# Binding a polar loop and its hydrophobic margin on bacterial fatty-acid synthase

An exposed, polar loop poses a chemical problem for a binder: its backbone and side chains are already well served by water, and burying them pays only if new partners replace that water. The site considered here, on a bacterial fatty-acid synthase, combines such a loop with nonpolar patches and charges of both signs. The binder is an antibody Fv.

Target sequence: MDKTNQYRQIVKQVITQYSHLKPSHGNIRLDTIFDEAQDRYGLMQVGWDRGKRVRGNLIYITLSGEKVIVEYDGMDSGITQDLIDNGIPEADIILAFVPQQDSQLSA

Starting Fv: VH: QVQLVQSGAEVKKPGASVKVSCKAFGYTFTDYYIHWVRQAPGQGLEWVGWIDPESGNTNYAQKFQGRVTMTRDTSISTAYMELSRLRSDDTAVYYCARDRKFALGGGIWGQGTMVTVSS VL: DIQMTQSPSSVSASVGDRVTIACRASESIDYALNWYQQRPGKAPQLLIYAVTIRASGVPSRFSGSGSGTDFTLTINSLQPEDFATYYCQQTDSDPFTFGGGTKLEIK

All structures are predicted, and effects on binding are computed from them rather than measured. Numbering is sequential along each chain. Binder residues carry VH or VL, and unprefixed residues belong to the target. Each mutant is made from, and compared with, the parent, the best design so far.

## VL p.Tyr31Asp + p.Asp92Glu

The binder bearing this pair is predicted to engage the target far less tightly than the parent does. In the parent, VL Tyr31 rests against His20 and VL Asp92 grazes Lys22. The mutant cannot be placed reliably, so its contacts are unknown. Exchanging an aromatic face for a small carboxylate plausibly leaves His20 uncovered.

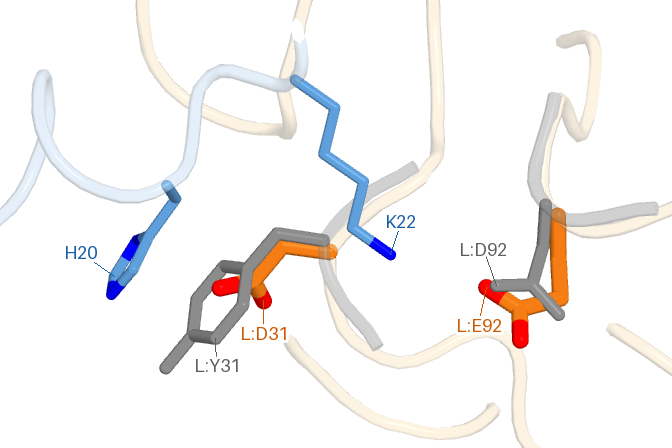
VL p.Tyr31Asp + p.Asp92Glu overlaid on the parent's pose near His20 and Lys22, with old side chains gray, new ones orange and target residues blue. Only one of the repeated predictions is pictured each time, with dashes for its possible hydrogen bonds; the description keeps to bonds found in a majority of the models.

## VH p.Tyr33His + p.Asp99Gln + VL p.Arg54Asn + p.Ala55Tyr

The computed effect on binding is strongly negative. In the parent, VH Tyr33 lies against His25, VH Asp99 meets Ser24, and VL Arg54 forms salt bridges with Asp82 and Asp85. No dependable pose emerges for the mutant. Neutral asparagine cannot make those salt bridges, although any of the four mutations may contribute.

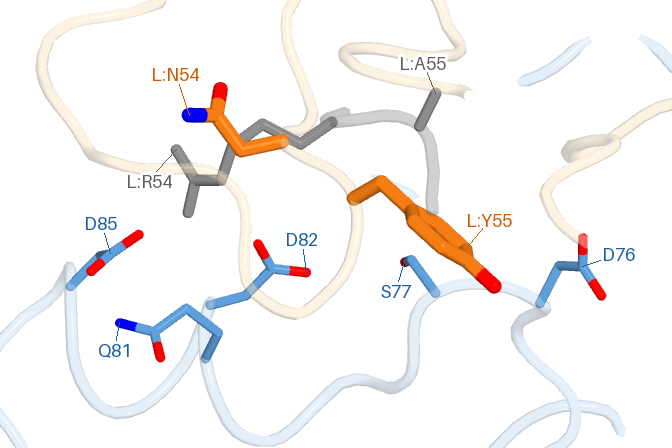
VL p.Arg54Asn + p.Ala55Tyr beside Ser77, Asp82 and Asp85.

## VH p.Phe102Trp + VL p.Ile53Thr

According to the prediction, this mutant binds about as well as the parent, which is retained. VH Trp102 keeps Leu21, Pro23 and Leu58 and adds packing with Lys22, Leu30 and Gln45, but loses Met75 and a backbone hydrogen bond to Lys22. VL Thr53 keeps Tyr18 and releases Leu21. Gains and losses may cancel.

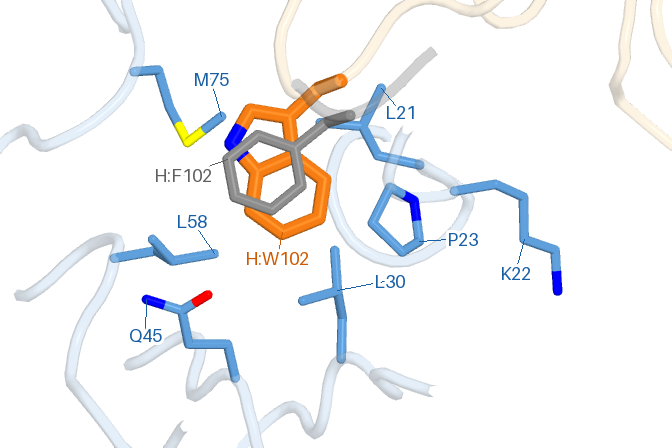
VH p.Phe102Trp among Leu21, Pro23, Leu30, Leu58 and Met75.

## VH p.Lys101Gly + p.Phe102Leu + p.Ala103Ser + p.Gly107Ile

This binder is expected to hold the target much less tightly than the parent does. In the parent, VH residues 101 to 103 pair backbone to backbone with Ser24 and Lys22. The mutant's placement is uncertain, but a flexible glycine and a smaller hydrophobic anchor could unsettle that pairing.

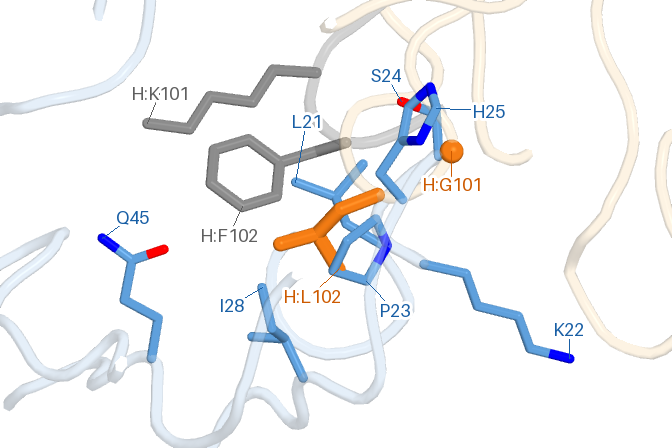
VH p.Lys101Gly + p.Phe102Leu overlaid on the parent's pose along Leu21 to His25.

## VH p.Asp99Glu + VL p.Ala50Val

The modelled effect of this pair on binding is negative. VH Glu99 gains a hydrogen bond to Ser24, and VL Val50 reaches His20 and Leu21. Elsewhere, however, backbone hydrogen bonds disappear between VH Thr30 and Arg50 and between VH Lys101 and Ser24. The larger side chains may gain local contact by displacing other parts of the interface.

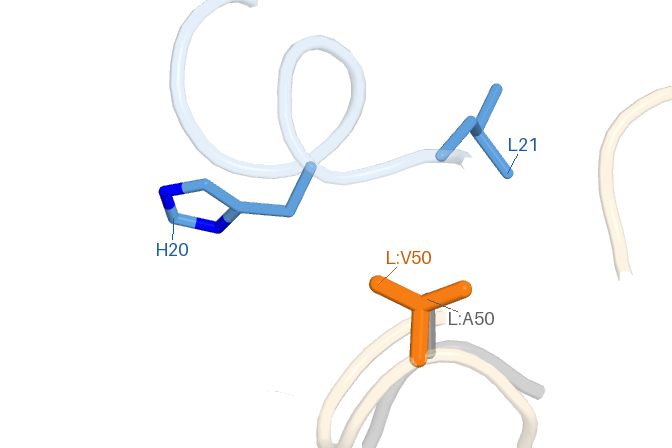
VL p.Ala50Val beside His20 and Leu21.

## VH p.Asp31Glu + p.Glu54Asp + p.Asp99Tyr + p.Lys101Tyr

By prediction, this mutant binds far worse than the parent. The original residues contact His25, Arg50 and Ser24, while their replacements cannot be located with confidence. Two new tyrosines near Ser24 might crowd the target loop.

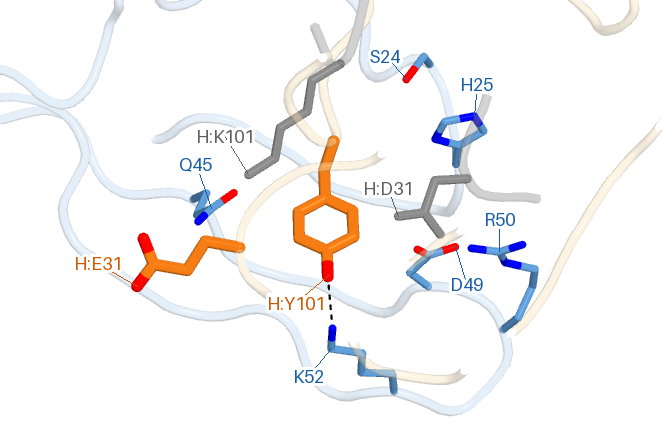
VH p.Asp31Glu + p.Lys101Tyr near Ser24, His25 and Arg50.

## VH p.Tyr32Leu + p.Leu104Phe + VL p.Ala50Ser + p.Asp92Lys

The binder with these mutations is predicted to engage about as tightly as the parent, and does not replace it. VH Phe104 adds a backbone hydrogen bond to Ser24, and the other three positions make little or no contact before or after. Lost packing, of VH Glu54 with Arg50 and VL Ile53 with Leu21, may offset that bond.

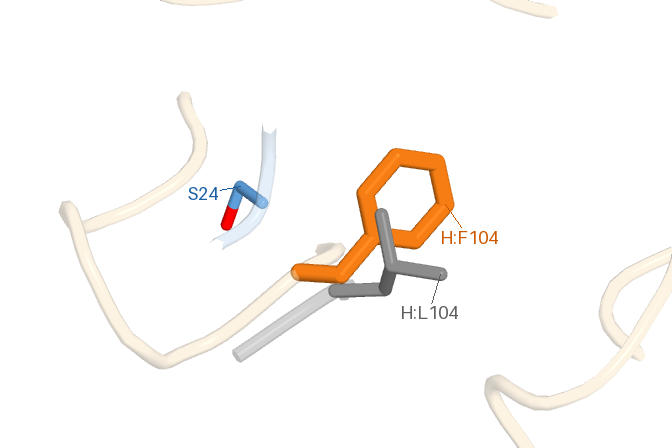
VH p.Leu104Phe beside Ser24.

## VH p.Glu54Asp + p.Lys101Gly + VL p.Val51Ala + p.Arg54Pro

The predicted effect on binding is negative, leaving the starting Fv as parent. VL Pro54 forfeits the salt bridges to Asp82 and Asp85 and the backbone hydrogen bond to Ser77, while VH Gly101 lets go of Ser24. New contacts elsewhere, including a salt bridge from VH Asp52 to Arg50, apparently do not compensate.

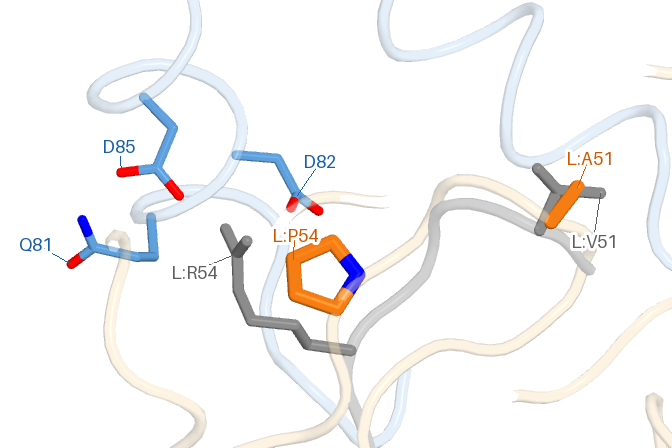
VL p.Val51Ala + p.Arg54Pro near Gln81, Asp82 and Asp85.

## VH p.Glu54Tyr + VL p.Ala32Asp

According to the prediction, this mutant binds better than the parent, and both mutations are carried forward. Where VL Ala32 makes no lasting contact, aspartate forms a salt bridge with Lys22. VH Tyr54 lies against Arg50, as the glutamate does, and VH Asp52 gains a hydrogen bond to His25. Pairing the lysine's charge and offering the arginine an aromatic face are both plausible benefits, but neither is tested alone.

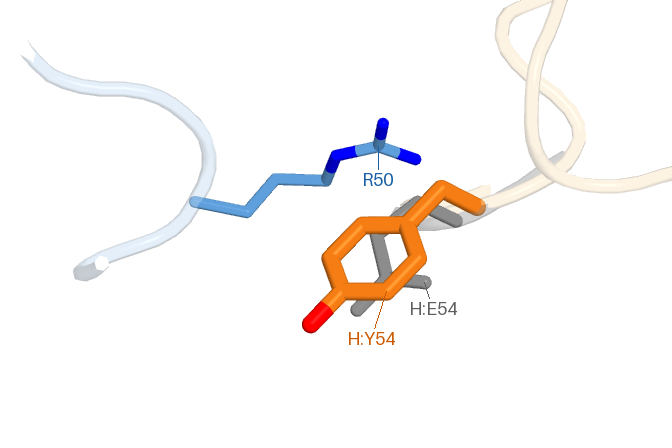
VH p.Glu54Tyr beside Arg50.

## VH p.Tyr33Ile + p.Tyr54Gly + VL p.Ile53Val + p.Ser56Thr

This binder is modelled as engaging less tightly than its new parent. Packing recedes at each position: VH Ile33 gives up His25, VH Gly54 leaves Arg50, VL Val53 loses Leu21, and VL Thr56 only skims Ser77. A cumulative loss of buried surface is the likely cause.

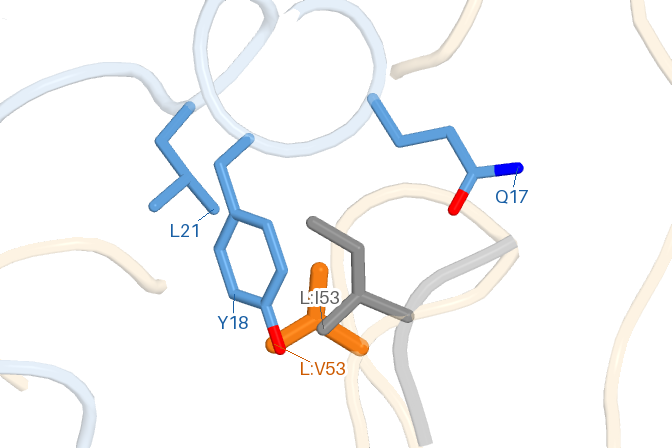
VL p.Ile53Val near Gln17, Tyr18 and Leu21.

## VH p.Tyr54Glu + p.Arg100Phe + VL p.Asp32Ala + p.Thr52Ser

The computed effect of this set on binding is negative. It reverses both inherited mutations, removing the VL Asp32 salt bridge to Lys22, and also breaks the one between VH Arg100 and Asp76. VH Glu54 and VH Asp52 now pair with Arg50, so added charge pairing there seems insufficient to cover the losses.

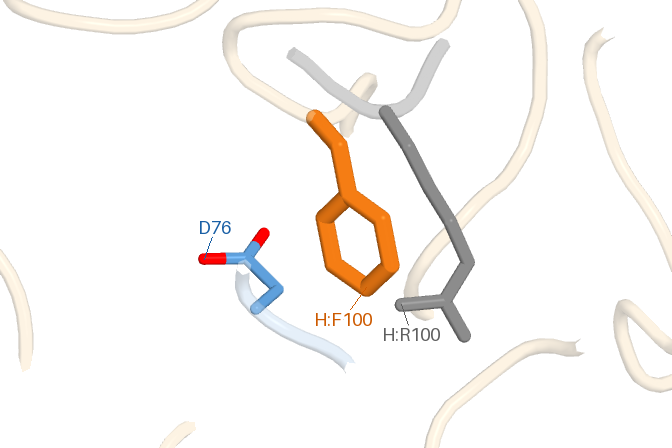
VH p.Arg100Phe beside Asp76.

## VH p.Tyr32Val + p.Arg100Asn + p.Leu104Lys + VL p.Tyr49Phe

The prediction has this mutant binding better than the parent, which it replaces. VH Val32 settles against Ser24, which the tyrosine only brushes, and VL Phe49 preserves contact with Leu21. Yet VH Asn100 loses both the Asp76 salt bridge and a backbone hydrogen bond to Ser24, and VH Lys104 merely skirts the loop. The contacts do not readily explain the gain.

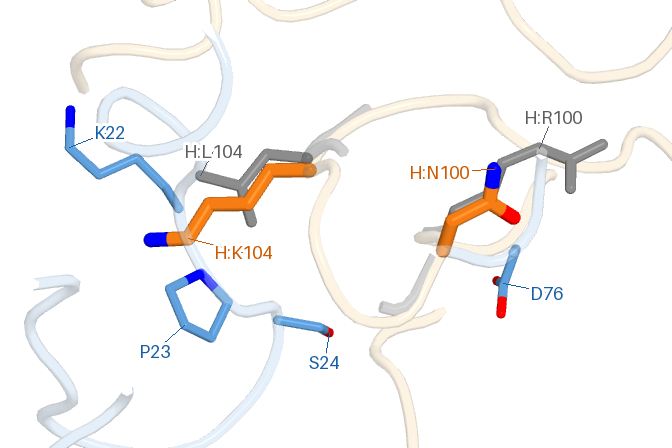
VH p.Arg100Asn + p.Leu104Lys near Lys22, Pro23, Ser24 and Asp76.

## VH p.Tyr54Asp + p.Lys104Leu + VL p.Thr52Ala + p.Arg54Pro

The binder bearing this set is expected to engage less tightly than the parent does. VL Pro54 trades the Asp85 salt bridge for packing against Asp82. VH Asp54 gains a salt bridge to Arg50 as VH Asp31 loses its own, suggesting that the acids compete for one partner. VH Leu104 regains Ser24 without making up the difference.

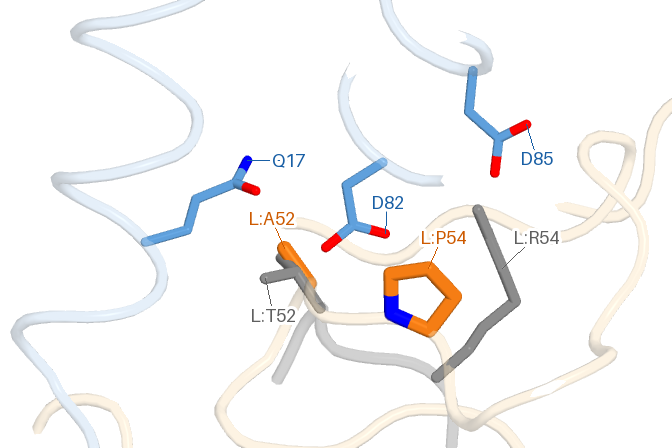
VL p.Thr52Ala + p.Arg54Pro near Gln17, Asp82 and Asp85.

## VH p.Val32Tyr + p.Asn100Tyr + p.Lys101Gly + p.Lys104Ser

The modelled effect on binding is negative. Restoring VH Tyr32 removes the valine's packing against Ser24, and VH Asp52 no longer packs with His25. VH Gly101 retains backbone bonding to Ser24 here, so any cost of glycine may lie in flexibility rather than a missing bond.

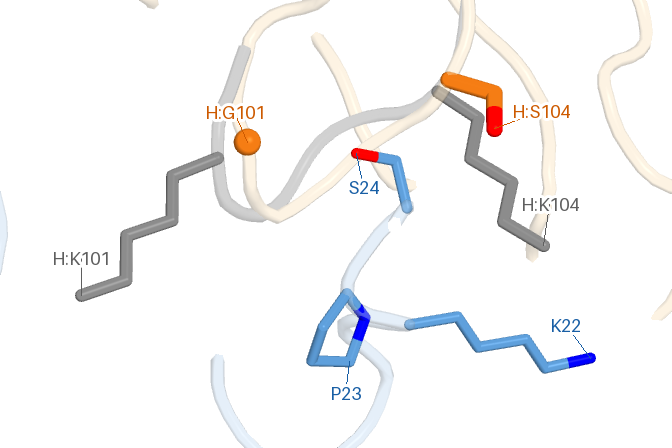
VH p.Lys101Gly + p.Lys104Ser along Lys22, Pro23 and Ser24.

## VH p.Asn100Tyr + VL p.Phe49Tyr

According to the prediction, this mutant binds much like the parent, which stays. Either residue at VH 100 just grazes Ser24, and either ring at VL 49 covers Leu21. VH Ala103 regains a backbone hydrogen bond to Lys22 without evident benefit. This tolerance hints that the parent's earlier gain owes more to VH Val32 or VH Lys104, or to removing VH Arg100.

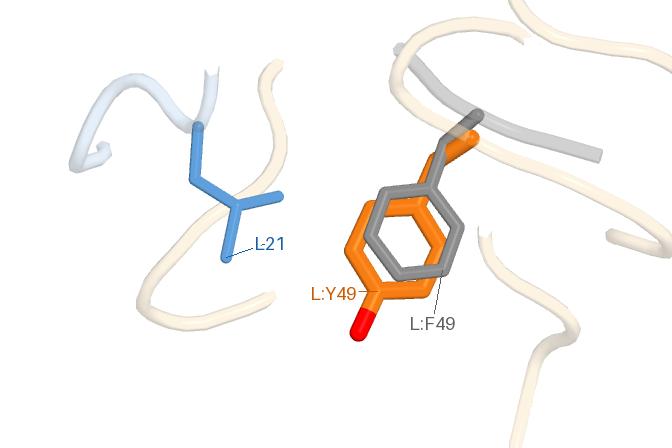
VL p.Phe49Tyr beside Leu21.

## The resulting Fv and the demands of the site

The best design carries VH p.Tyr32Val + p.Glu54Tyr + p.Arg100Asn + p.Leu104Lys + VL p.Ala32Asp + p.Tyr49Phe. It is predicted to bind far better than the starting Fv, with moderate confidence in the modelled interface.

Final Fv: VH: QVQLVQSGAEVKKPGASVKVSCKAFGYTFTDVYIHWVRQAPGQGLEWVGWIDPYSGNTNYAQKFQGRVTMTRDTSISTAYMELSRLRSDDTAVYYCARDNKFAKGGGIWGQGTMVTVSS VL: DIQMTQSPSSVSASVGDRVTIACRASESIDYDLNWYQQRPGKAPQLLIFAVTIRASGVPSRFSGSGSGTDFTLTINSLQPEDFATYYCQQTDSDPFTFGGGTKLEIK

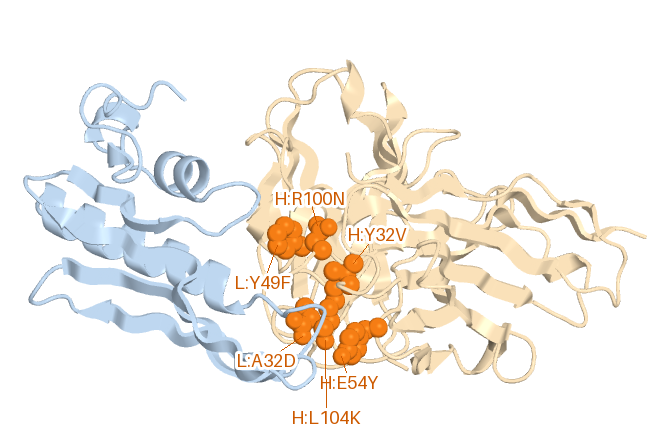
The whole final complex, with the target pale blue, the binder pale orange and side chains that differ from the start as orange spheres.

Because the mutations come in groups, preferences at single positions remain inferences. The predictions favor a close fit around Ser24 and His25, made by compact VH Val32, aromatic VH Tyr33, the short hydrogen-bonding acids VH Asp52 and VH Asp99, and the backbone of VH Lys101. The hydrophobic margin suits an aromatic residue at VH 102, against Leu21, Pro23 and Leu58. It is also covered by a ring at VL 49 on Leu21 and by VL Ile53 on Tyr18 and Leu21, with VL Tyr31 on neighboring His20.

Around this core, the predictions favor acids at VL 30 and VL 32 for Lys22, arginine at VL 54 for Asp85, and VH Tyr54 together with VH Asp31 for Arg50. A salt bridge to Asp76 appears dispensable. They disfavor combinations that enlarge VH Asp99, replace VH Lys101, remove the charge of VL Arg54, or give up the tyrosines at VH 33, VH 54 or VL 31, even when new contacts form in return.